A single tryptophan, the only one at this site, sat in a loop near the N-terminus of our target, a STAS/SEC14 domain-containing protein from Hyphomicrobiales. The binder was a nanobody.

Target: MFHDTEQWPYIVTLAKGPSTIEDVRAFFDSWNAWLDEGKPFIAIRRFVDEAALVHPDGAPREIKQWFQQNAERIRNQVMAMISIVPESVYEEASRMDAEKLFRVPAGTFSNVDAALHWLEDRVVRPNQLAFDRVAIRAKLET

Starting nanobody: DVQLQESGGGLVQAGGSLRLSCAASGSVSSFFFLGWWRQAPGKEREFVARINKGGNITLADSVKGRFTISIDSAENTLALQMNRLKPEDTAVYYCFAFTRREYWGQGTQVTVSS

Co-folded model of the target and the binder:
Amino acid sequence: MFHDTEQWPYIVTLAKGPSTIEDVRAFFDSWNAWLDEGKPFIAIRRFVDEAALVHPDGAPREIKQWFQQNAERIRNQVMAMISIVPESVYEEASRMDAEKLFRVPAGTFSNVDAALHWLEDRVVRPNQLAFDRVAIRAKLET
Amino acid sequence: DVQLQESGGGLVQAGGSLRLSCAASGSVSSFFFLGWWRQAPGKEREFVARINKGGNITLADSVKGRFTISIDSAENTLALQMNRLKPEDTAVYYCFAFTRREYWGQGTQVTVSS
Repeated sequence: MFHDTEQWPYIVTLAKGPSTIEDVRAFFDSWNAWLDEGKPFIAIRRFVDEAALVHPDGAPREIKQWFQQNAERIRNQVMAMISIVPESVYEEASRMDAEKLFRVPAGTFSNVDAALHWLEDRVVRPNQLAFDRVAIRAKLET
Repeated sequence: DVQLQESGGGLVQAGGSLRLSCAASGSVSSFFFLGWWRQAPGKEREFVARINKGGNITLADSVKGRFTISIDSAENTLALQMNRLKPEDTAVYYCFAFTRREYWGQGTQVTVSS
């Protein structure tokens, strides 16, 4: 799992292959650090393969607890949450309504272009944000 | 472009109070985030307080119960009321706005003597 903060407020995360419990805890550490800085951000996460959606035993409970404990912090600071998943798991992954869960703009997508188009329409354009689509696409396709 | 100008800093004894103000050139009610960060000598800039566009307020744990953040729409200003000040509150305080991009003021010095 790799995080790229070079294009703030856009934070790009790439996940490839199965995660370990250490990867899950490093994820929490990164999010806590970003939330502690206090500035707004947009989380863009791409799960490159199906294995990236496989969690180690016990991790789903820890992830759920972390999000539940931090839901207020996320709602008040995160401008959008995007998940980009392989086509093969898109239908199942899109059943979760992340927007209702976190009460921030959120969506699940099966390709990078759809995700970035949605982000532009839903968040970038309405807030007149600077948005280097080419640079962000490149980071997502690394 | 947004211009931000802080005022109200100064020297105060521990236990005292100060009120910081930040004048903005754009409408403060339209900003996504407005807030205060501070930087003590030799330290990184740290979050103090924020109001988002929905009116939700967030305070750093170190200032909860002592500091209050507010917007005066009539004066188009952001305020930080600082009570029960401690020497560790000594820092340059920066006004922050996020609308199209981040904007920072020049900062105002707050010094709390023991």

All structures and binding changes here were computed, and none was measured in the lab. Numbering runs sequentially along each chain, without an antibody scheme. Every mutation was in the nanobody, and each design was built on and compared with the best so far, the working design.

## Design 1: R50K and R100K

Two arginines became lysines. In CDR2, Arg50 had hydrogen-bonded to the backbone of target Gly38 and lain against Gln77; in CDR3, Arg100 had rested on target Gln128. The pair was expected to reduce affinity, and no reliable pose emerged. Charge was conserved, so arginine's broad guanidinium group probably mattered at one or both positions.

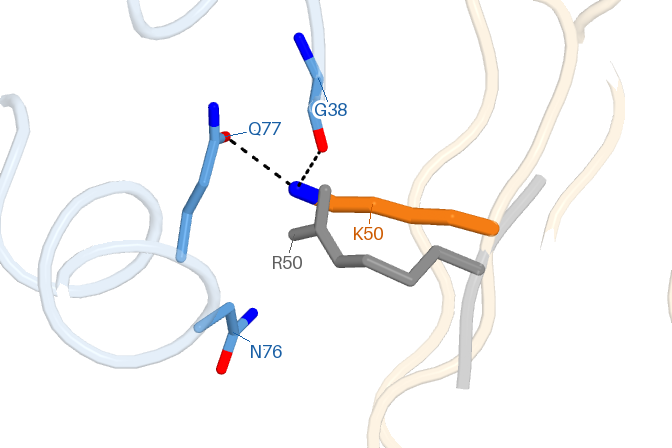
R50K near target Gly38, Asn76 and Gln77, with the old side chain gray, the new one orange and target residues blue. Dashes in these pictures mark polar contacts in a single prediction; the discussion ignores those that don't recur across predictions.

## Design 2: K53R

Lys53, in CDR2, had no steady contact with the target. Arginine was expected to leave affinity about the same. It formed a hydrogen bond to target Asn127, but an exposed bond may gain little over one to water.

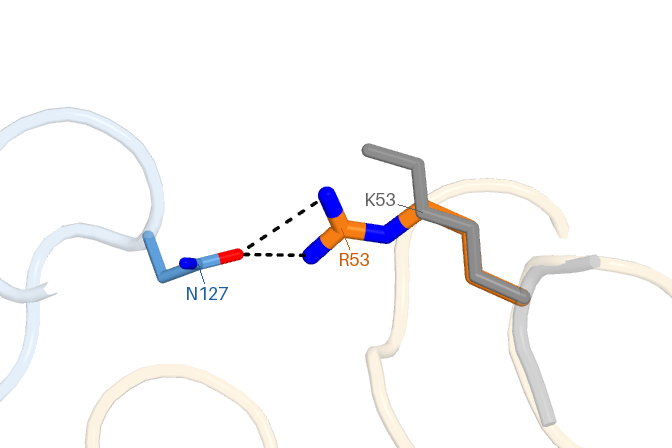
K53R beside target Asn127.

## Design 3: V28I

CDR1's Val28 also lacked a lasting contact. No real change in affinity was expected from isoleucine, whose extra carbon likewise found no partner.

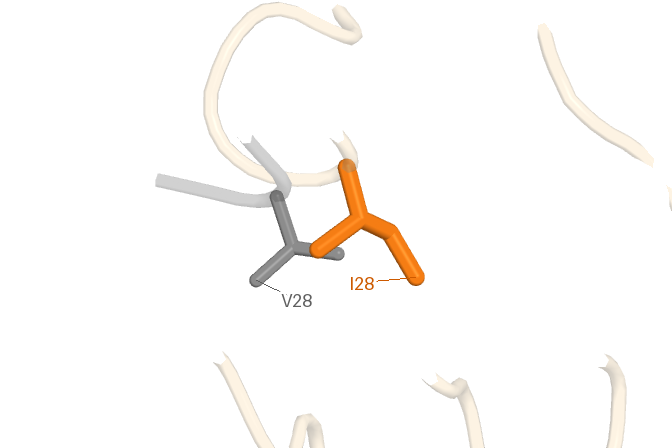
V28I, with no target residue close enough to draw.

## Design 4: N52T and N56T

Both CDR2 asparagines faced target Asn76: Asn52 grazed it, while Asn56 packed against it and made a hydrogen bond. Two threonines were expected to reduce affinity sharply. The pose became uncertain; perhaps short, branched side chains fitted poorly here, though neither mutation was tried alone.

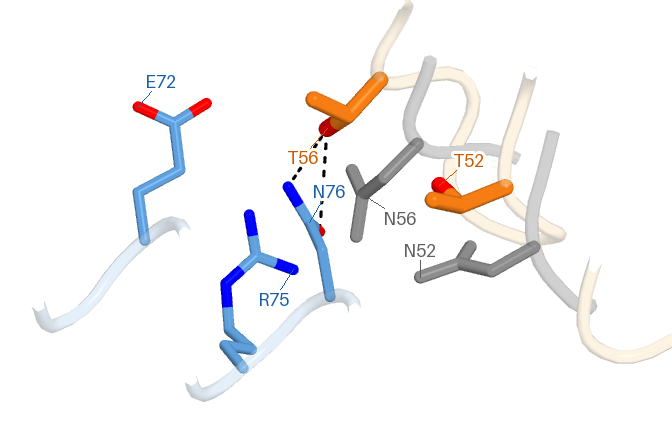
N52T and N56T near target Glu72, Arg75 and Asn76.

## Design 5: F32I

Phe32, in CDR1, lay against target Met79. Isoleucine was expected to enhance affinity, and this became the working design. Ile32 kept Met79 and added Asn127, although nanobody Asn56 stopped packing on target Asn76. A compact hydrophobic side chain apparently fitted better than a ring.

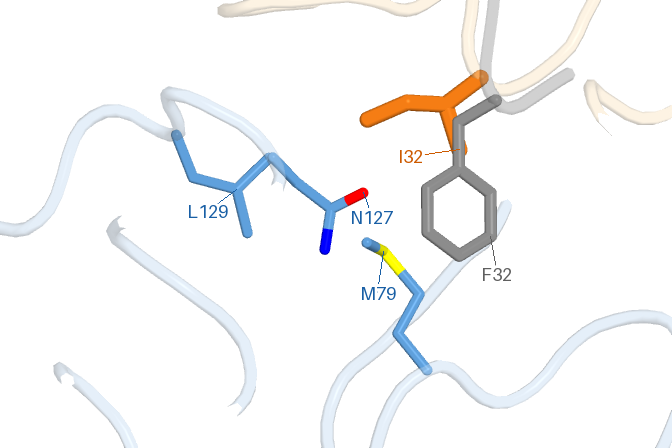
F32I among target Met79, Asn127 and Leu129.

## Design 6: F33G and F96Y

Phe33 in CDR1 covered target Pro40 and Gln77, and Phe96 in CDR3 covered Lys39 and Pro40. Together, the mutations left expected affinity essentially unchanged. Gly33 made no steady contact and Tyr96 kept only Lys39, but nanobody Ile32 now reached Pro40, possibly compensating.

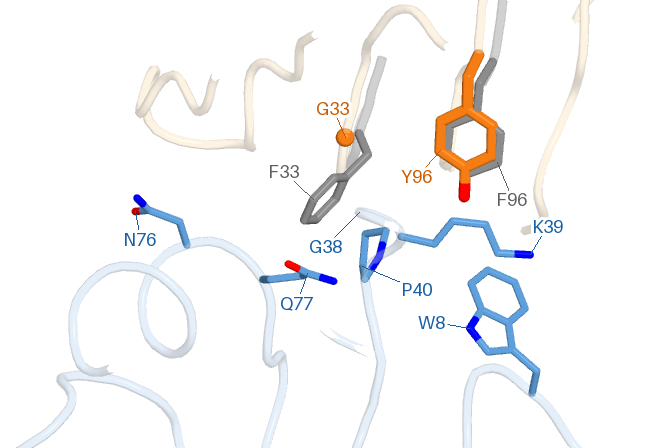
F33G and F96Y with target Trp8, Gly38, Lys39, Pro40, Asn76 and Gln77.

## Design 7: R50D

Arg50, the partner of target Gly38 and Gln77, became aspartate. A large reduction in affinity was expected, with no trustworthy pose. Aspartate is short and cannot donate a hydrogen bond to a backbone carbonyl, and target Asp36 and Glu37 may have repelled it.

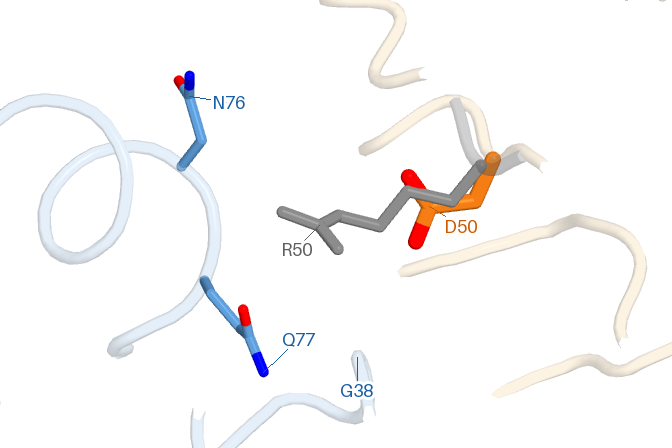
R50D laid onto the earlier pose, near target Gly38, Asn76 and Gln77.

## Design 8: R100W

Tryptophan replaced Arg100, which leaned on target Gln128. This was expected to reduce affinity greatly, and the complex could not be modelled with confidence. A rigid, bulky ring may have suited this polar spot less than a flexible, charged chain.

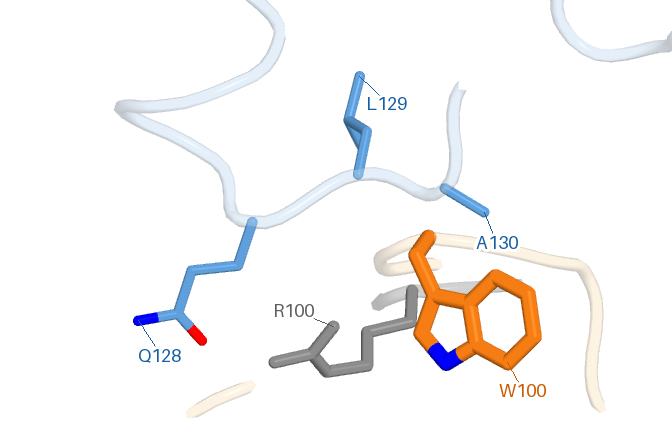
R100W laid onto the earlier pose, near target Gln128, Leu129 and Ala130.

## Design 9: T99V

Thr99, in CDR3, only brushed target Leu129. Valine, similar in shape but nonpolar, was expected to enhance affinity and was carried forward. It lightly touched Asn127 and Leu129. Elsewhere, nanobody Phe33 gained target Lys39, Asn56 regained its packing on Asn76, and Phe96 lost Pro40. The benefit may have been indirect, through the loop's conformation.

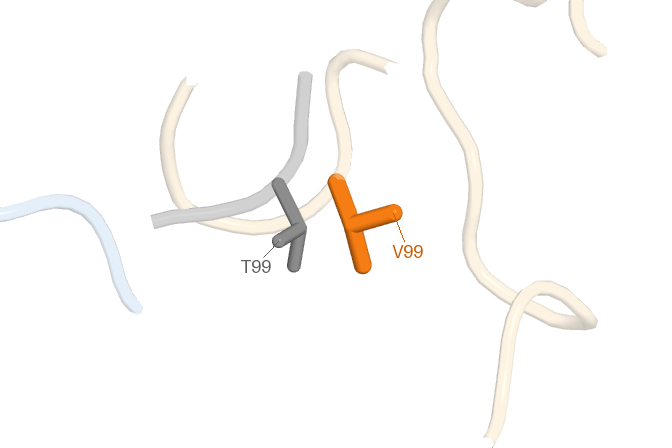
T99V, with no target residue near enough to show.

## Design 10: N52D

Asn52, in slight contact with target Asn76, became aspartate. Affinity was expected to fall steeply, and no dependable pose remained. The shape had hardly changed, which pointed to the lost amide donor or the new negative charge.

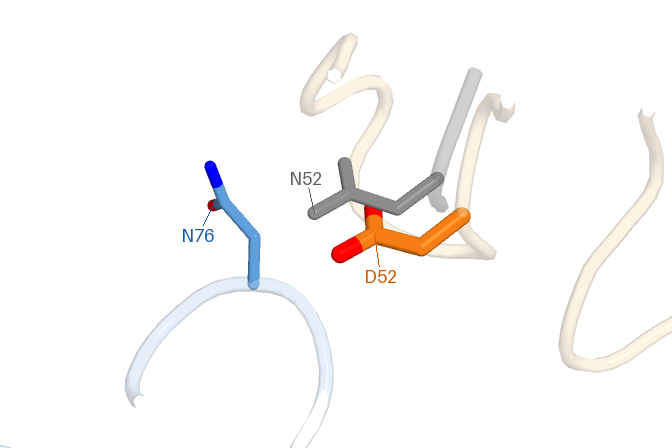
N52D beside target Asn76.

## Design 11: G54K

Gly54, in CDR2, had no steady target partner. With lysine, enhanced affinity was expected, giving a new working design. Lys54 just grazed target Arg75 and Arg103, while nanobody Asn56 lost its hydrogen bond to Asn76. These contacts did not explain the gain.

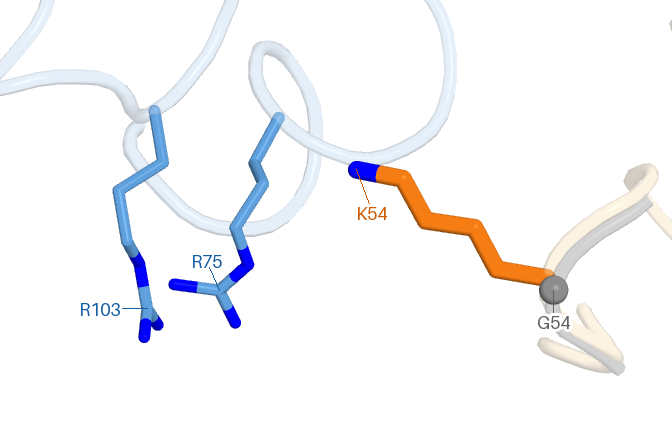
G54K near target Arg75 and Arg103.

## Design 12: F98M

CDR3's Phe98 nestled among target Trp8, Pro9, Pro40, Met79 and Leu129. Methionine was expected to reduce affinity severely and yielded no convincing pose. Although hydrophobic, it lacks the flat ring that probably fitted against the tryptophan and prolines.

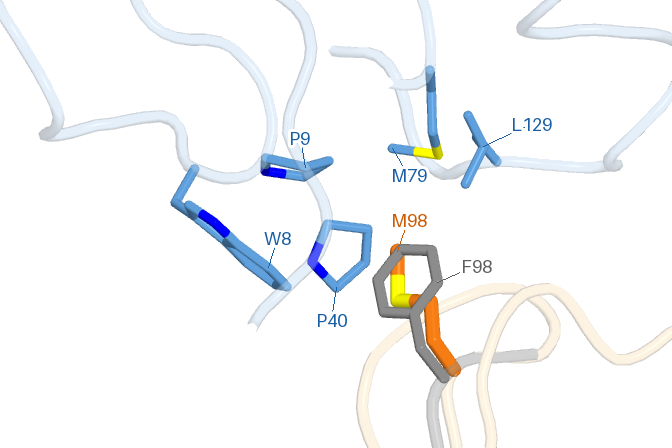
F98M among target Trp8, Pro9, Pro40, Met79 and Leu129.

## Design 13: K53R and F96Y

Two earlier mutations were combined. Lys53 now skimmed target Asn127, and Phe96 again touched Lys39 and Pro40. The combination was expected to enhance affinity and became the working design. Arg53 hydrogen-bonded to Asn127, Tyr96 kept Lys39, and framework Trp104 joined it there, while Phe98 lost target Met79. The new bond and the aromatic cover on Lys39 may both have helped, but neither mutation was isolated on this background.

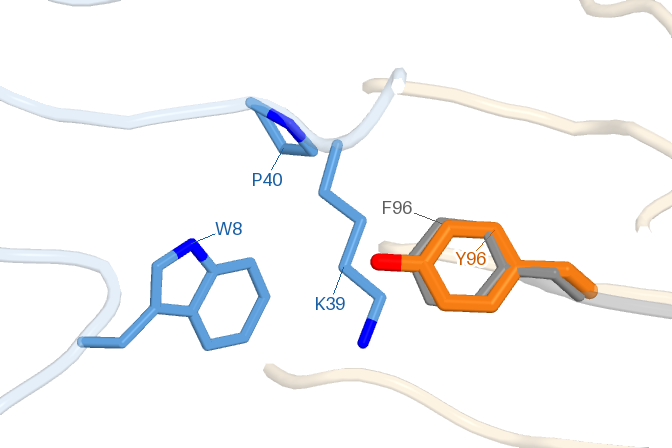
F96Y with target Trp8, Lys39 and Pro40.

## Design 14: F98A

Phe98, still against target Trp8, Pro9, Pro40 and Leu129, was cut back to alanine. The expected reduction in affinity was large, and the pose was unresolved. A methyl group presumably left this hydrophobic pocket mostly empty.

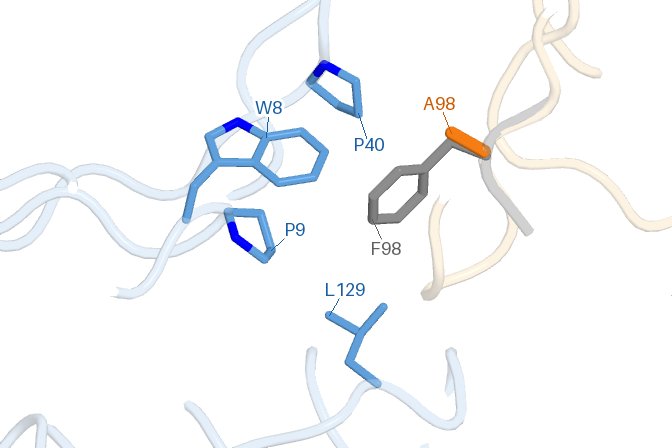
F98A laid onto the earlier pose, among target Trp8, Pro9, Pro40 and Leu129.

## Design 15: E102Q

Glu102, in CDR3, rested on target Trp8 and formed a salt bridge with Lys39. Glutamine was expected to reduce affinity drastically, with no credible pose. Since it preserves size but removes charge, the salt bridge was the likely loss.

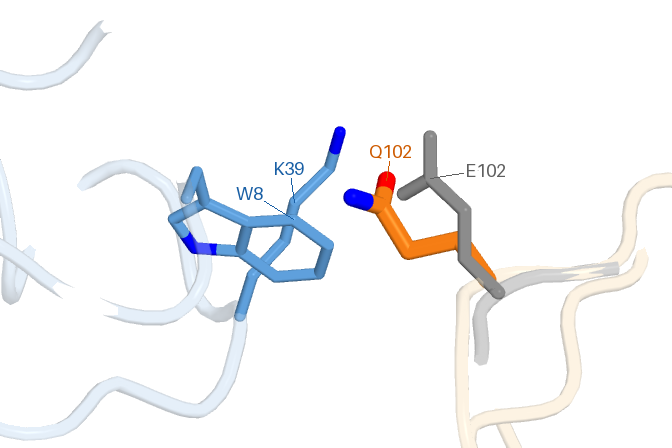
E102Q laid onto the earlier pose, beside target Trp8 and Lys39.

## Design 16: N56P

Asn56 still packed against target Asn76. With proline there, reduced affinity was expected. Pro56 kept that contact, Phe98 regained target Met79, and Arg100 made a backbone-to-backbone hydrogen bond with Ala130. However, Ile32 lost target Pro40 and Met79, and Trp104 lost Lys39. Proline's constrained backbone may have shifted how the whole nanobody sat.

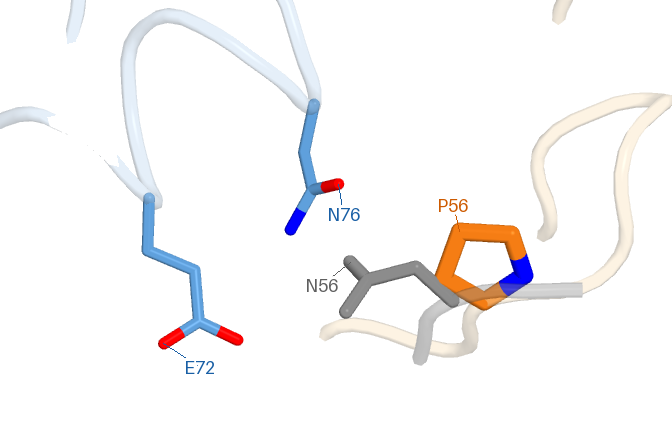
N56P near target Glu72 and Asn76.

## Design 17: N52D and K54Y

By now Asn52 hydrogen-bonded to the backbone of target Asn76, and Lys54 lightly touched Arg75 and Arg103. Aspartate and tyrosine together were expected to reduce affinity. Neither held a steady contact; Ile32 also lost target Pro40 and Asn127, and Asn56 lost Asn76. Aspartate was the likelier cause, given its earlier result, but tyrosine's share was unknown.

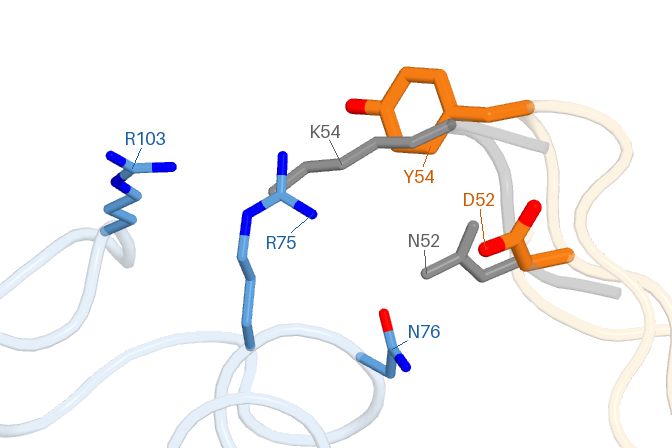
N52D and K54Y near target Arg75, Asn76 and Arg103.

## What this target wants

The best overall was design 13, carrying F32I, K53R, G54K, F96Y and T99V. Its interface was confidently modelled, and its expected affinity was far above that of the start.

Final nanobody: DVQLQESGGGLVQAGGSLRLSCAASGSVSSFIFLGWWRQAPGKEREFVARINRKGNITLADSVKGRFTISIDSAENTLALQMNRLKPEDTAVYYCYAFVRREYWGQGTQVTVSS

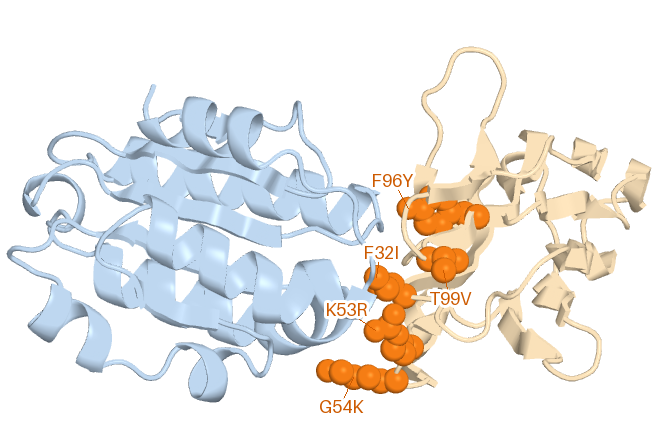
The final complex, with the target pale blue, the nanobody pale orange and side chains that differ from the start as orange spheres.

The predictions favored a CDR3 with an aromatic ring at 98, against target Trp8, Pro9, Pro40 and Leu129, and a negative charge at 102, paired with target Lys39. That lysine was also flanked by nanobody Phe33, Trp37, Tyr96 and Trp104. In CDR2, they favored hydrogen-bond donors facing the target's backbone: Arg50 at Gly38 and Asn52 at Asn76.

Around this core, they preferred branched hydrophobic residues at 32 and 99, arginine at 100, asparagine at 56 and, for unclear reasons, lysine at 54. Arg53 and Tyr96 helped as a pair. They argued against aspartate at 50 or 52, methionine or alanine at 98, tryptophan at 100, proline at 56 and neutralizing 102, and against the paired swaps to lysine at 50 and 100 or threonine at 52 and 56.